# A nanobody against Ena/VASP-like protein

The target is Ena/VASP-like protein, a regulator of actin filament growth. The site is one face of a helix, together with neighboring strands and the loop that follows it.

Target sequence: LSTSEQSICQARASVMVYDDASKKWVPIKPGQQGFSRINIYHNTANNTFRVVGVKLQDQQVVINYSIVKGLKYNQATPTFHQWRDARQVYGLNFASKEEATTFSNAMLFALNVLSSPDSGDESF

Starting nanobody: EVQLVESGGGLVQPGRSLTLSCAASGFTISNMFLGWYRQAPGKQRELVAAILLDLIYYADSVKGRFTISRDNAKNSIYLQMNSLRPEDTALYYCAAFNLTTGKEYWGQGTQVTVSS

Predicted structure:
Amino acid sequence: LSTSEQSICQARASVMVYDDASKKWVPIKPGQQGFSRINIYHNTANNTFRVVGVKLQDQQVVINYSIVKGLKYNQATPTFHQWRDARQVYGLNFASKEEATTFSNAMLFALNVLSSPDSGDESF
Amino acid sequence: EVQLVESGGGLVQPGRSLTLSCAASGFTISNMFLGWYRQAPGKQRELVAAILLDLIYYADSVKGRFTISRDNAKNSIYLQMNSLRPEDTALYYCAAFNLTTGKEYWGQGTQVTVSS
């Protein structure tokens, strides 16, 4: 059967990565300042989630990130959220607090679905 | 007193329906991650259905047959189980998680047995 991906949220944000050499946040794609429309897609066929960001100006994909079990999502400020993997630290600079909240609710929902609460303890 | 109490389990024949209810007391469920989990003998506990605000998840094994819902006014969570199969036999738990504080509440479970 073909894909059954569904968007579970939309938000506008600039997609950033942390540059260790310069100690600064920079756009994930060189020269790509500006906002993207960020979706979290849920693939109901295999129960996976991914973050997909498409630049508003030119419709290029700037991020396509598979959300993995155990990802630590940090809401550093009301409008700037971040996470990391072995390669990079990713940041989303949201257009508004409302959009940041919408996105974080969906991200935390996805992470909880991916995490088995029956194998997790009650220590948060 | 803080608790979640499930009800509505029982013994039913394949193809029949059951509705599980879960009443919360001592806290408000309205902004929490709400889930139904089940554990069959010899198996790990699995998430069956979940709801957070307007976000809903179903496991593949129950998609199209089970429906999670909530009633904030009654501070209650429901699982409508249709077209029940022997494989749905399990102890069913409701759970409510405050994702901001990390607090977890669990019920004691209600048994569902599906056999001919």

All structures and binding effects here come from computation rather than measurement. Numbering runs sequentially along each chain, without an antibody scheme, and residues belong to the binder unless marked as the target's. Each mutant is made from, and compared with, the best design so far, called the parent.

## The CDR2 face and the CDR3 loop

Relative to the parent, A50→M is predicted to strongly disfavor complex formation. A50 in CDR2 rests against target F109, and the mutant has no reliable bound structure. Methionine probably needs more room than this spot offers.

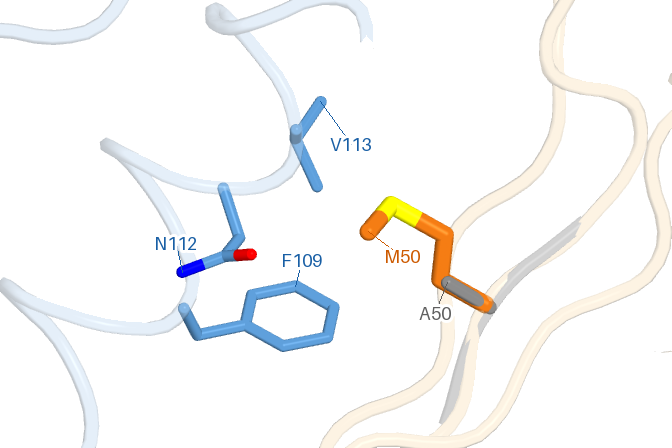
A50→M overlaid on the parent's pose near target F109, N112 and V113, with the old side chain gray, the new one orange and target residues blue. The close-ups each come from a single predicted structure, whose polar contacts are dashed; the description keeps to bonds found in a majority of the models.

With E104→N, predicted affinity decreases. E104 in CDR3 has no lasting contact with the target, yet the mutant cannot be placed with confidence. The contacts do not explain the loss.

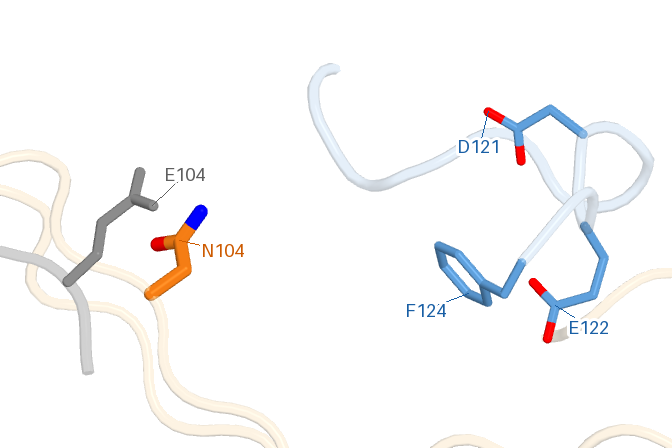
E104→N with target D121, E122 and F124.

For I56→F with Y57→Q, the computed binding verdict is very unfavorable. In CDR2, I56 only grazes target F109, whereas Y57 lies against target H42, N47, F109 and V113. No dependable complex emerges. Losing the ring that spans strands and helix is a plausible cause, though the edits are not separated.

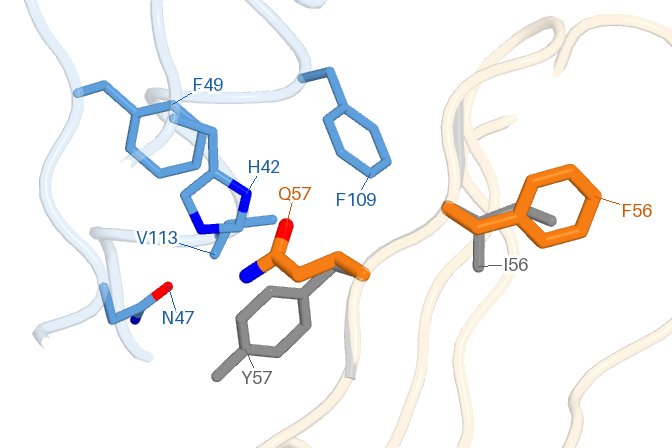
I56→F and Y57→Q overlaid on the parent's pose near target H42, N47, F109 and V113.

The G102→P mutant is compared with the parent, and its predicted binding is judged far worse. G102 makes no steady target contact, but with proline the binding mode becomes uncertain. Proline restricts the backbone and may distort CDR3.

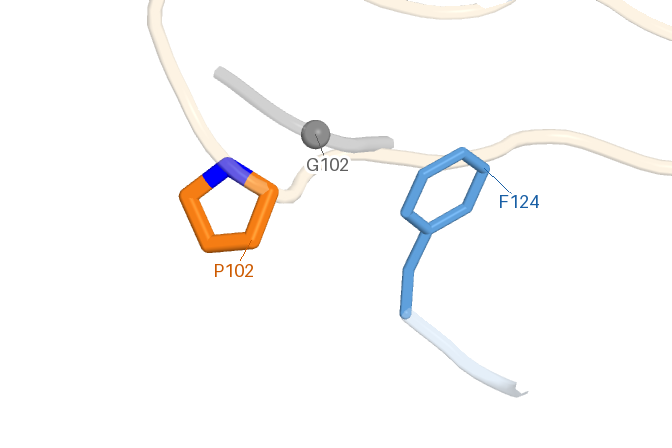
G102→P with target F124.

## CDR1 and its neighbors along the target helix

Assessed in the model, F33→Q underperforms the parent by a wide margin. F33 in CDR1 covers target F109, N112 and V113, and the mutant finds no convincing fit. A flexible, polar amide is probably a poor substitute for a flat ring on this largely nonpolar patch.

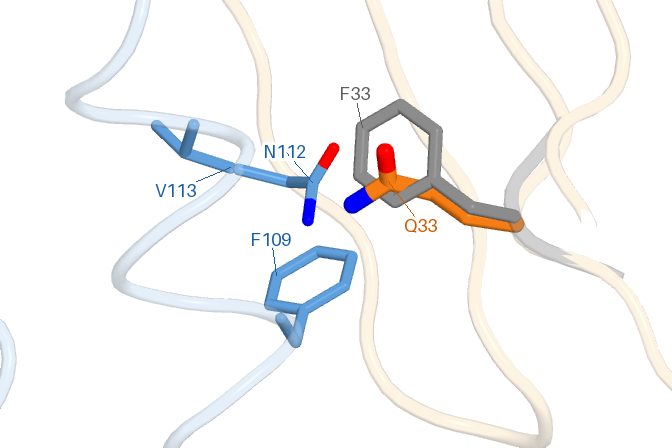
F33→Q overlaid on the parent's pose near target F109, N112 and V113.

Relative to the parent, L99→Q with G102→M seems to leave predicted complex formation about the same. L99 in CDR3 leans on target L108 and N112; glutamine keeps the first contact and hydrogen-bonds to the second residue. Position 102 still has no steady partner, while L53 gains contact with target N105. The new interactions may offset lost nonpolar packing. Neither edit is carried forward.

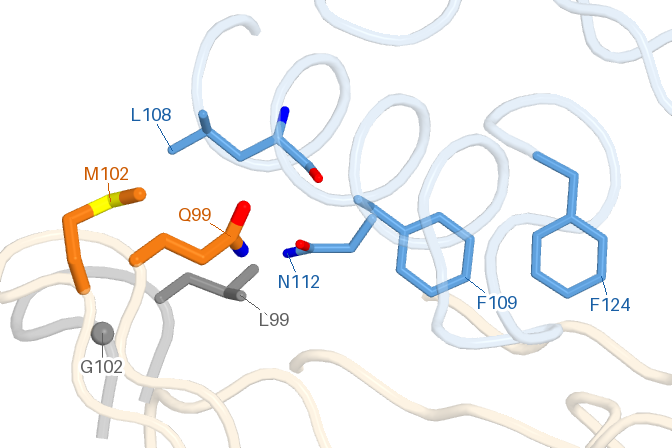
L99→Q and G102→M with target L108, F109, N112 and F124.

With A50→Y, affinity is expected to fall sharply. Alanine's contact with target F109 gives way to an unresolved complex. As with methionine, the likely problem is bulk, which could hold the surrounding side chains off the helix.

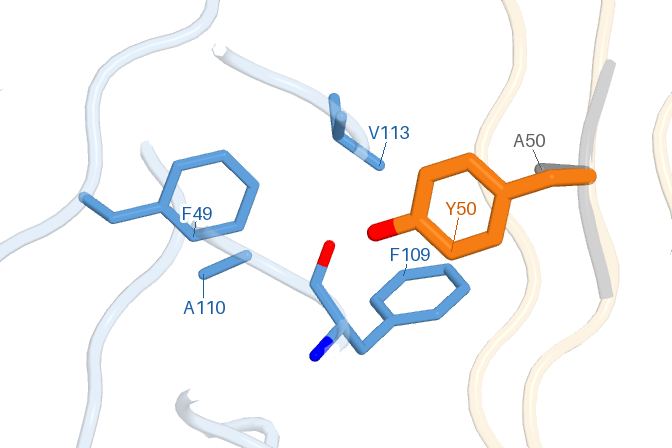
A50→Y overlaid on the parent's pose near target F49, F109, A110 and V113.

For F97→Y, the modelled binding verdict is strongly unfavorable. F97 in CDR3 only brushes target N112, and the mutant has no trustworthy placement. So slight a contact does not explain the result, although the added hydroxyl may be hard to accommodate.

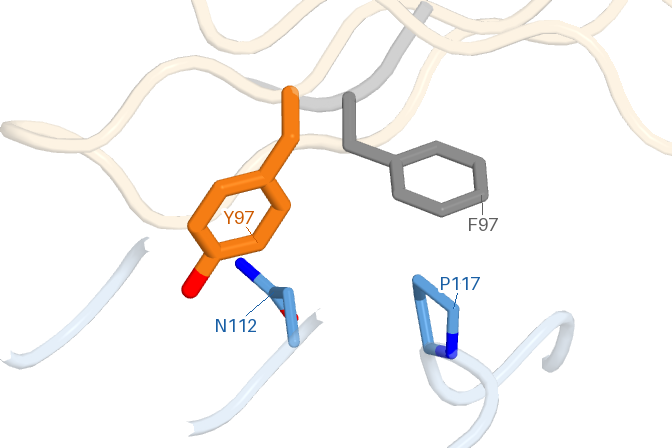
F97→Y with target N112 and P117.

The mutant carrying L55→E and G102→W is set against the parent, and its computed binding is far worse. L55 in CDR2 nestles among target I8, A106 and F109, while G102 has no regular partner. The mutant lacks a credible bound arrangement. Burying a carboxylate in that nonpolar patch should be costly, but the tryptophan may also contribute.

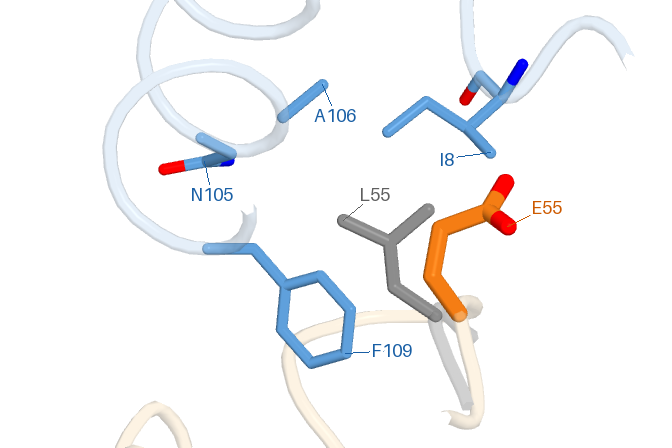
L55→E overlaid on the parent's pose near target I8, N105, A106 and F109.

On assessment, Y57→L is predicted to fall far short of the parent. Tyrosine reaches target H42, N47, F109 and V113, whereas leucine yields no well-defined complex. Hydrophobicity alone appears insufficient here, since a branched side chain lacks the reach and flat face of a ring.

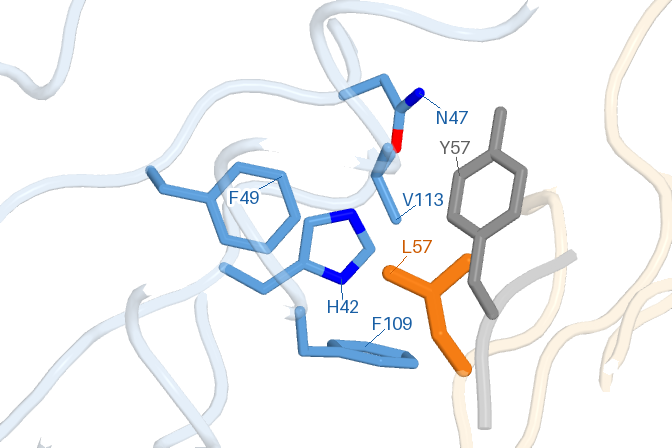
Y57→L with target H42, N47, F109 and V113.

Relative to the parent, A50→Y with G102→Y strongly disfavors complex formation in the model. Of the two original residues, only A50 steadily touches the target, at F109, and the mutant cannot be positioned reliably. A50→Y already produces a large loss alone, and the second tyrosine does not rescue it.

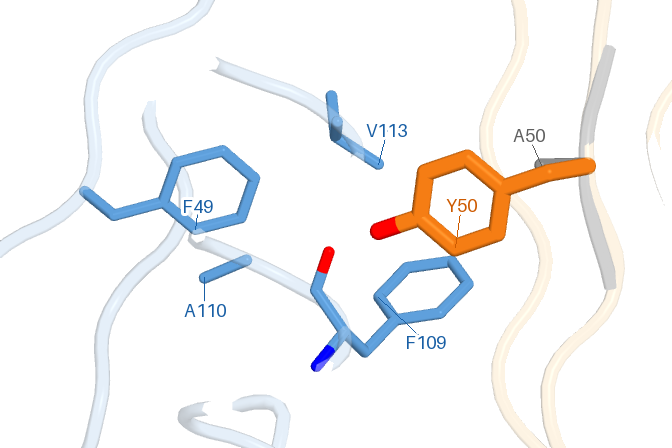
A50→Y overlaid on the parent's pose beside target F49, F109, A110 and V113.

With E104→R, predicted affinity increases. Where glutamate has no steady contact, arginine hydrogen-bonds to target N112, and L52 picks up contact with target N105. Removing the negative charge seems insufficient, given the loss with asparagine. Arginine's reach may matter, as may its positive charge near the acidic target residues D118, D121 and E122. This mutant becomes the parent.

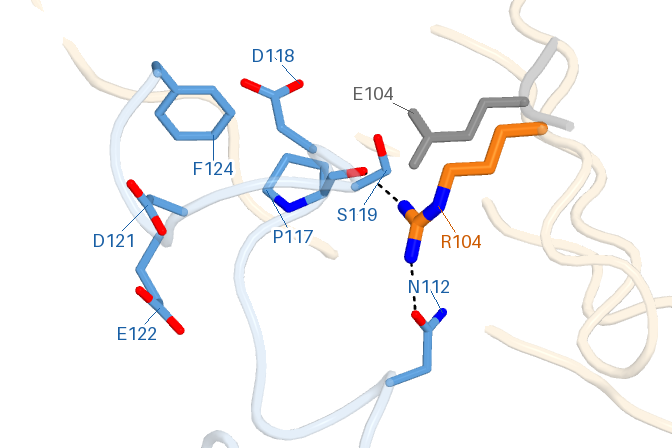
E104→R with target N112, P117, D118, D121 and E122.

## CDR2 and CDR1 around target F109

For L52→E with I56→T, the predicted binding verdict is very unfavorable. L52 sits against target N105 and F109, and I56 only skims the latter. No clear binding mode remains. A charge beside the target's aromatic ring is a likely liability, though neither edit is tested alone.

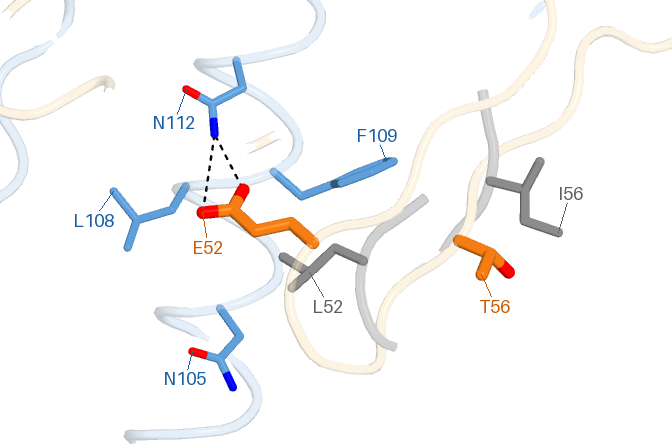
L52→E and I56→T with target N105, L108, F109 and N112.

The I56→W mutant is weighed against the parent, and its modelled binding is judged about equivalent. Tryptophan, like isoleucine, hardly reaches target F109, suggesting that the extra bulk points away from the interface. The parent keeps I56.

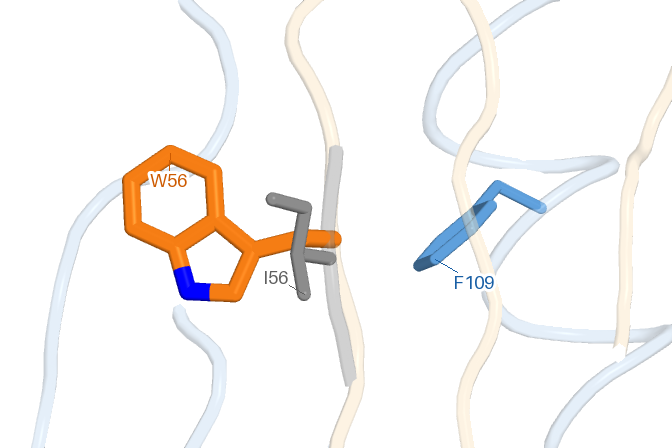
I56→W with target F109.

Assessed in the model, L55→N greatly underperforms the parent. Leucine's packing against target I8, A106 and F109 gives way to an uncertain complex. Asparagine is similar in size but polar, so this patch appears to need a nonpolar partner.

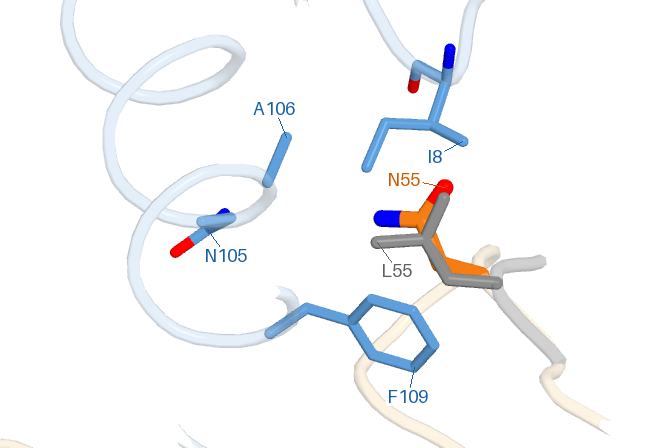
L55→N with target I8, N105, A106 and F109.

Relative to the parent, A50→I is predicted to heavily disfavor complex formation. Alanine fits against target F109, but isoleucine gives no reliable structure. Flexible, aromatic and branched replacements all fare poorly, which points to a size limit.

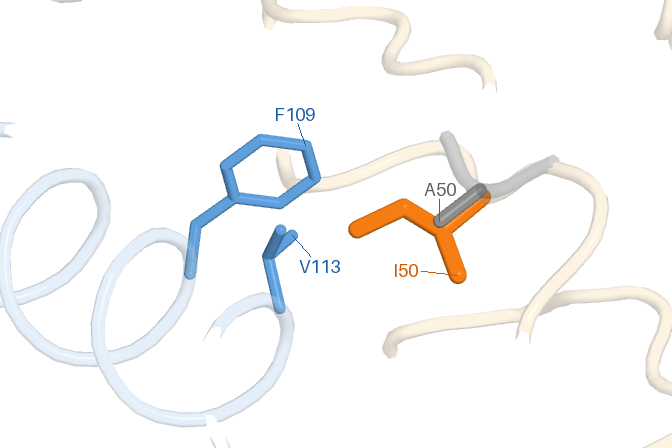
A50→I overlaid on the parent's pose near target F109 and V113.

With L52→Y and Y57→F together, affinity is expected to increase. Y52 keeps leucine's contacts with target N105 and F109, perhaps covering them more broadly. F57 retains target N47, F109 and V113 and also touches target H42, which Y57 reaches in the starting design but not in this parent. The hydroxyl at 57 thus seems dispensable, although the gain cannot be assigned to either edit. Both join R104 in the new parent.

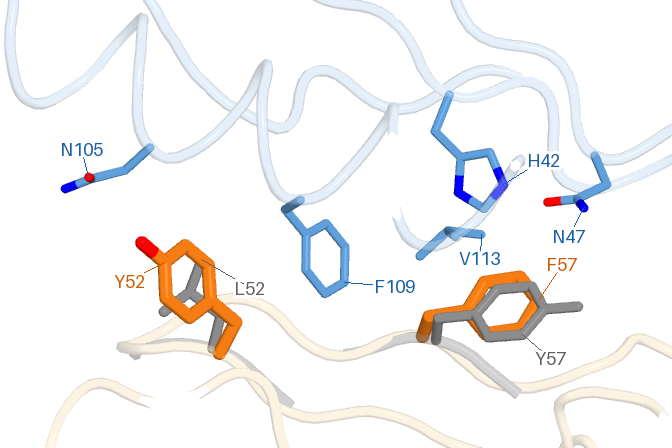
L52→Y and Y57→F with target H42, N47, N105, F109 and V113.

For F33→S with L55→P, the computed binding verdict is strongly unfavorable. F33 covers target F109, N112 and V113, and L55 meets target I8, A106 and F109. The mutant has no convincing placement. Serine removes a broad nonpolar surface and proline may reshape CDR2, so either could be responsible.

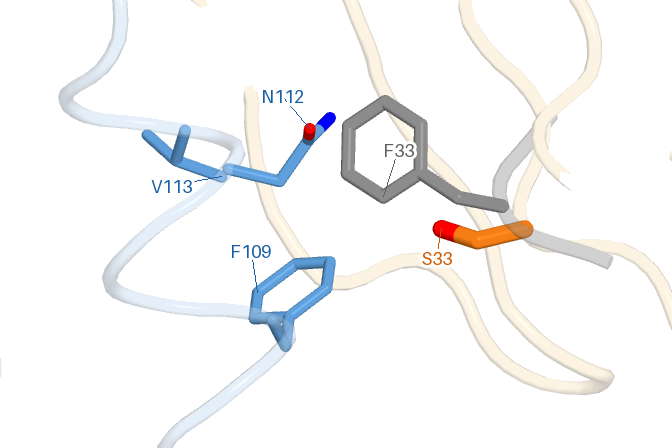
F33→S overlaid on the parent's pose near target F109, N112 and V113.

The L55→F mutant is compared with the parent, and its predicted binding is judged far worse. Phenylalanine still touches target I8, A106 and F109 and adds target N105, so the contacts alone do not explain the loss. The rigid ring may fit the patch less comfortably than leucine, which stays.

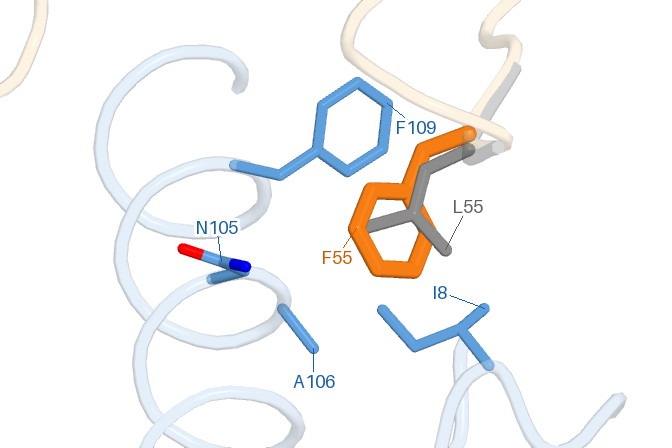
L55→F with target I8, N105, A106 and F109.

## The whole interface

The best design of the series carries L52→Y, Y57→F and E104→R. It is predicted to bind far better than the starting nanobody, with moderate confidence in the modelled interface.

Final nanobody: EVQLVESGGGLVQPGRSLTLSCAASGFTISNMFLGWYRQAPGKQRELVAAIYLDLIFYADSVKGRFTISRDNAKNSIYLQMNSLRPEDTALYYCAAFNLTTGKRYWGQGTQVTVSS

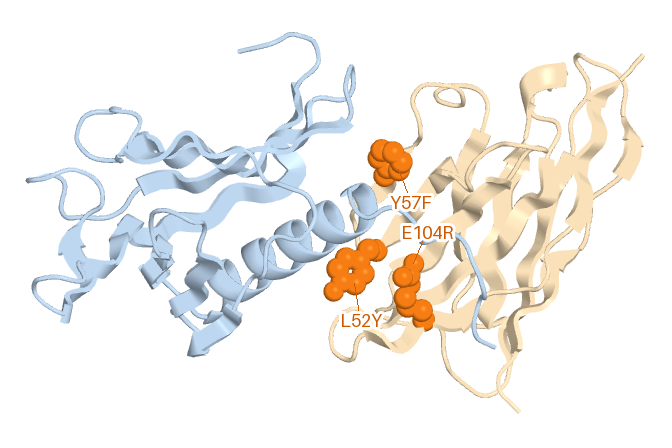
The final complex, with the target pale blue, the binder pale orange and side chains that differ from the start as orange spheres.

The predictions favor a closely fitted, largely nonpolar surface around target F109 and V113. It uses aromatic rings at binder positions 33 and 57, leucine at 55 against target I8 and A106, and a small residue at 50. Tyrosine at 52 is favored when paired with phenylalanine at 57. In CDR3, arginine is the preferred residue of those tried at 104, while position 99 meets target L108 and N112 with leucine and may tolerate glutamine. Position 56 accepts tryptophan without benefit.

The framework adds modelled contacts that no edit tests. L47 touches target V113; Y37, R45 and W106 gather around target P117; and R45 forms a salt bridge with target E122.

The predictions argue against bulk at 50, polar side chains at 33 or 55, phenylalanine at 55 and loss of the ring at 57. They also disfavor tyrosine at 97, proline at 102 and asparagine at 104, even though the residues these replace have little direct contact with the target.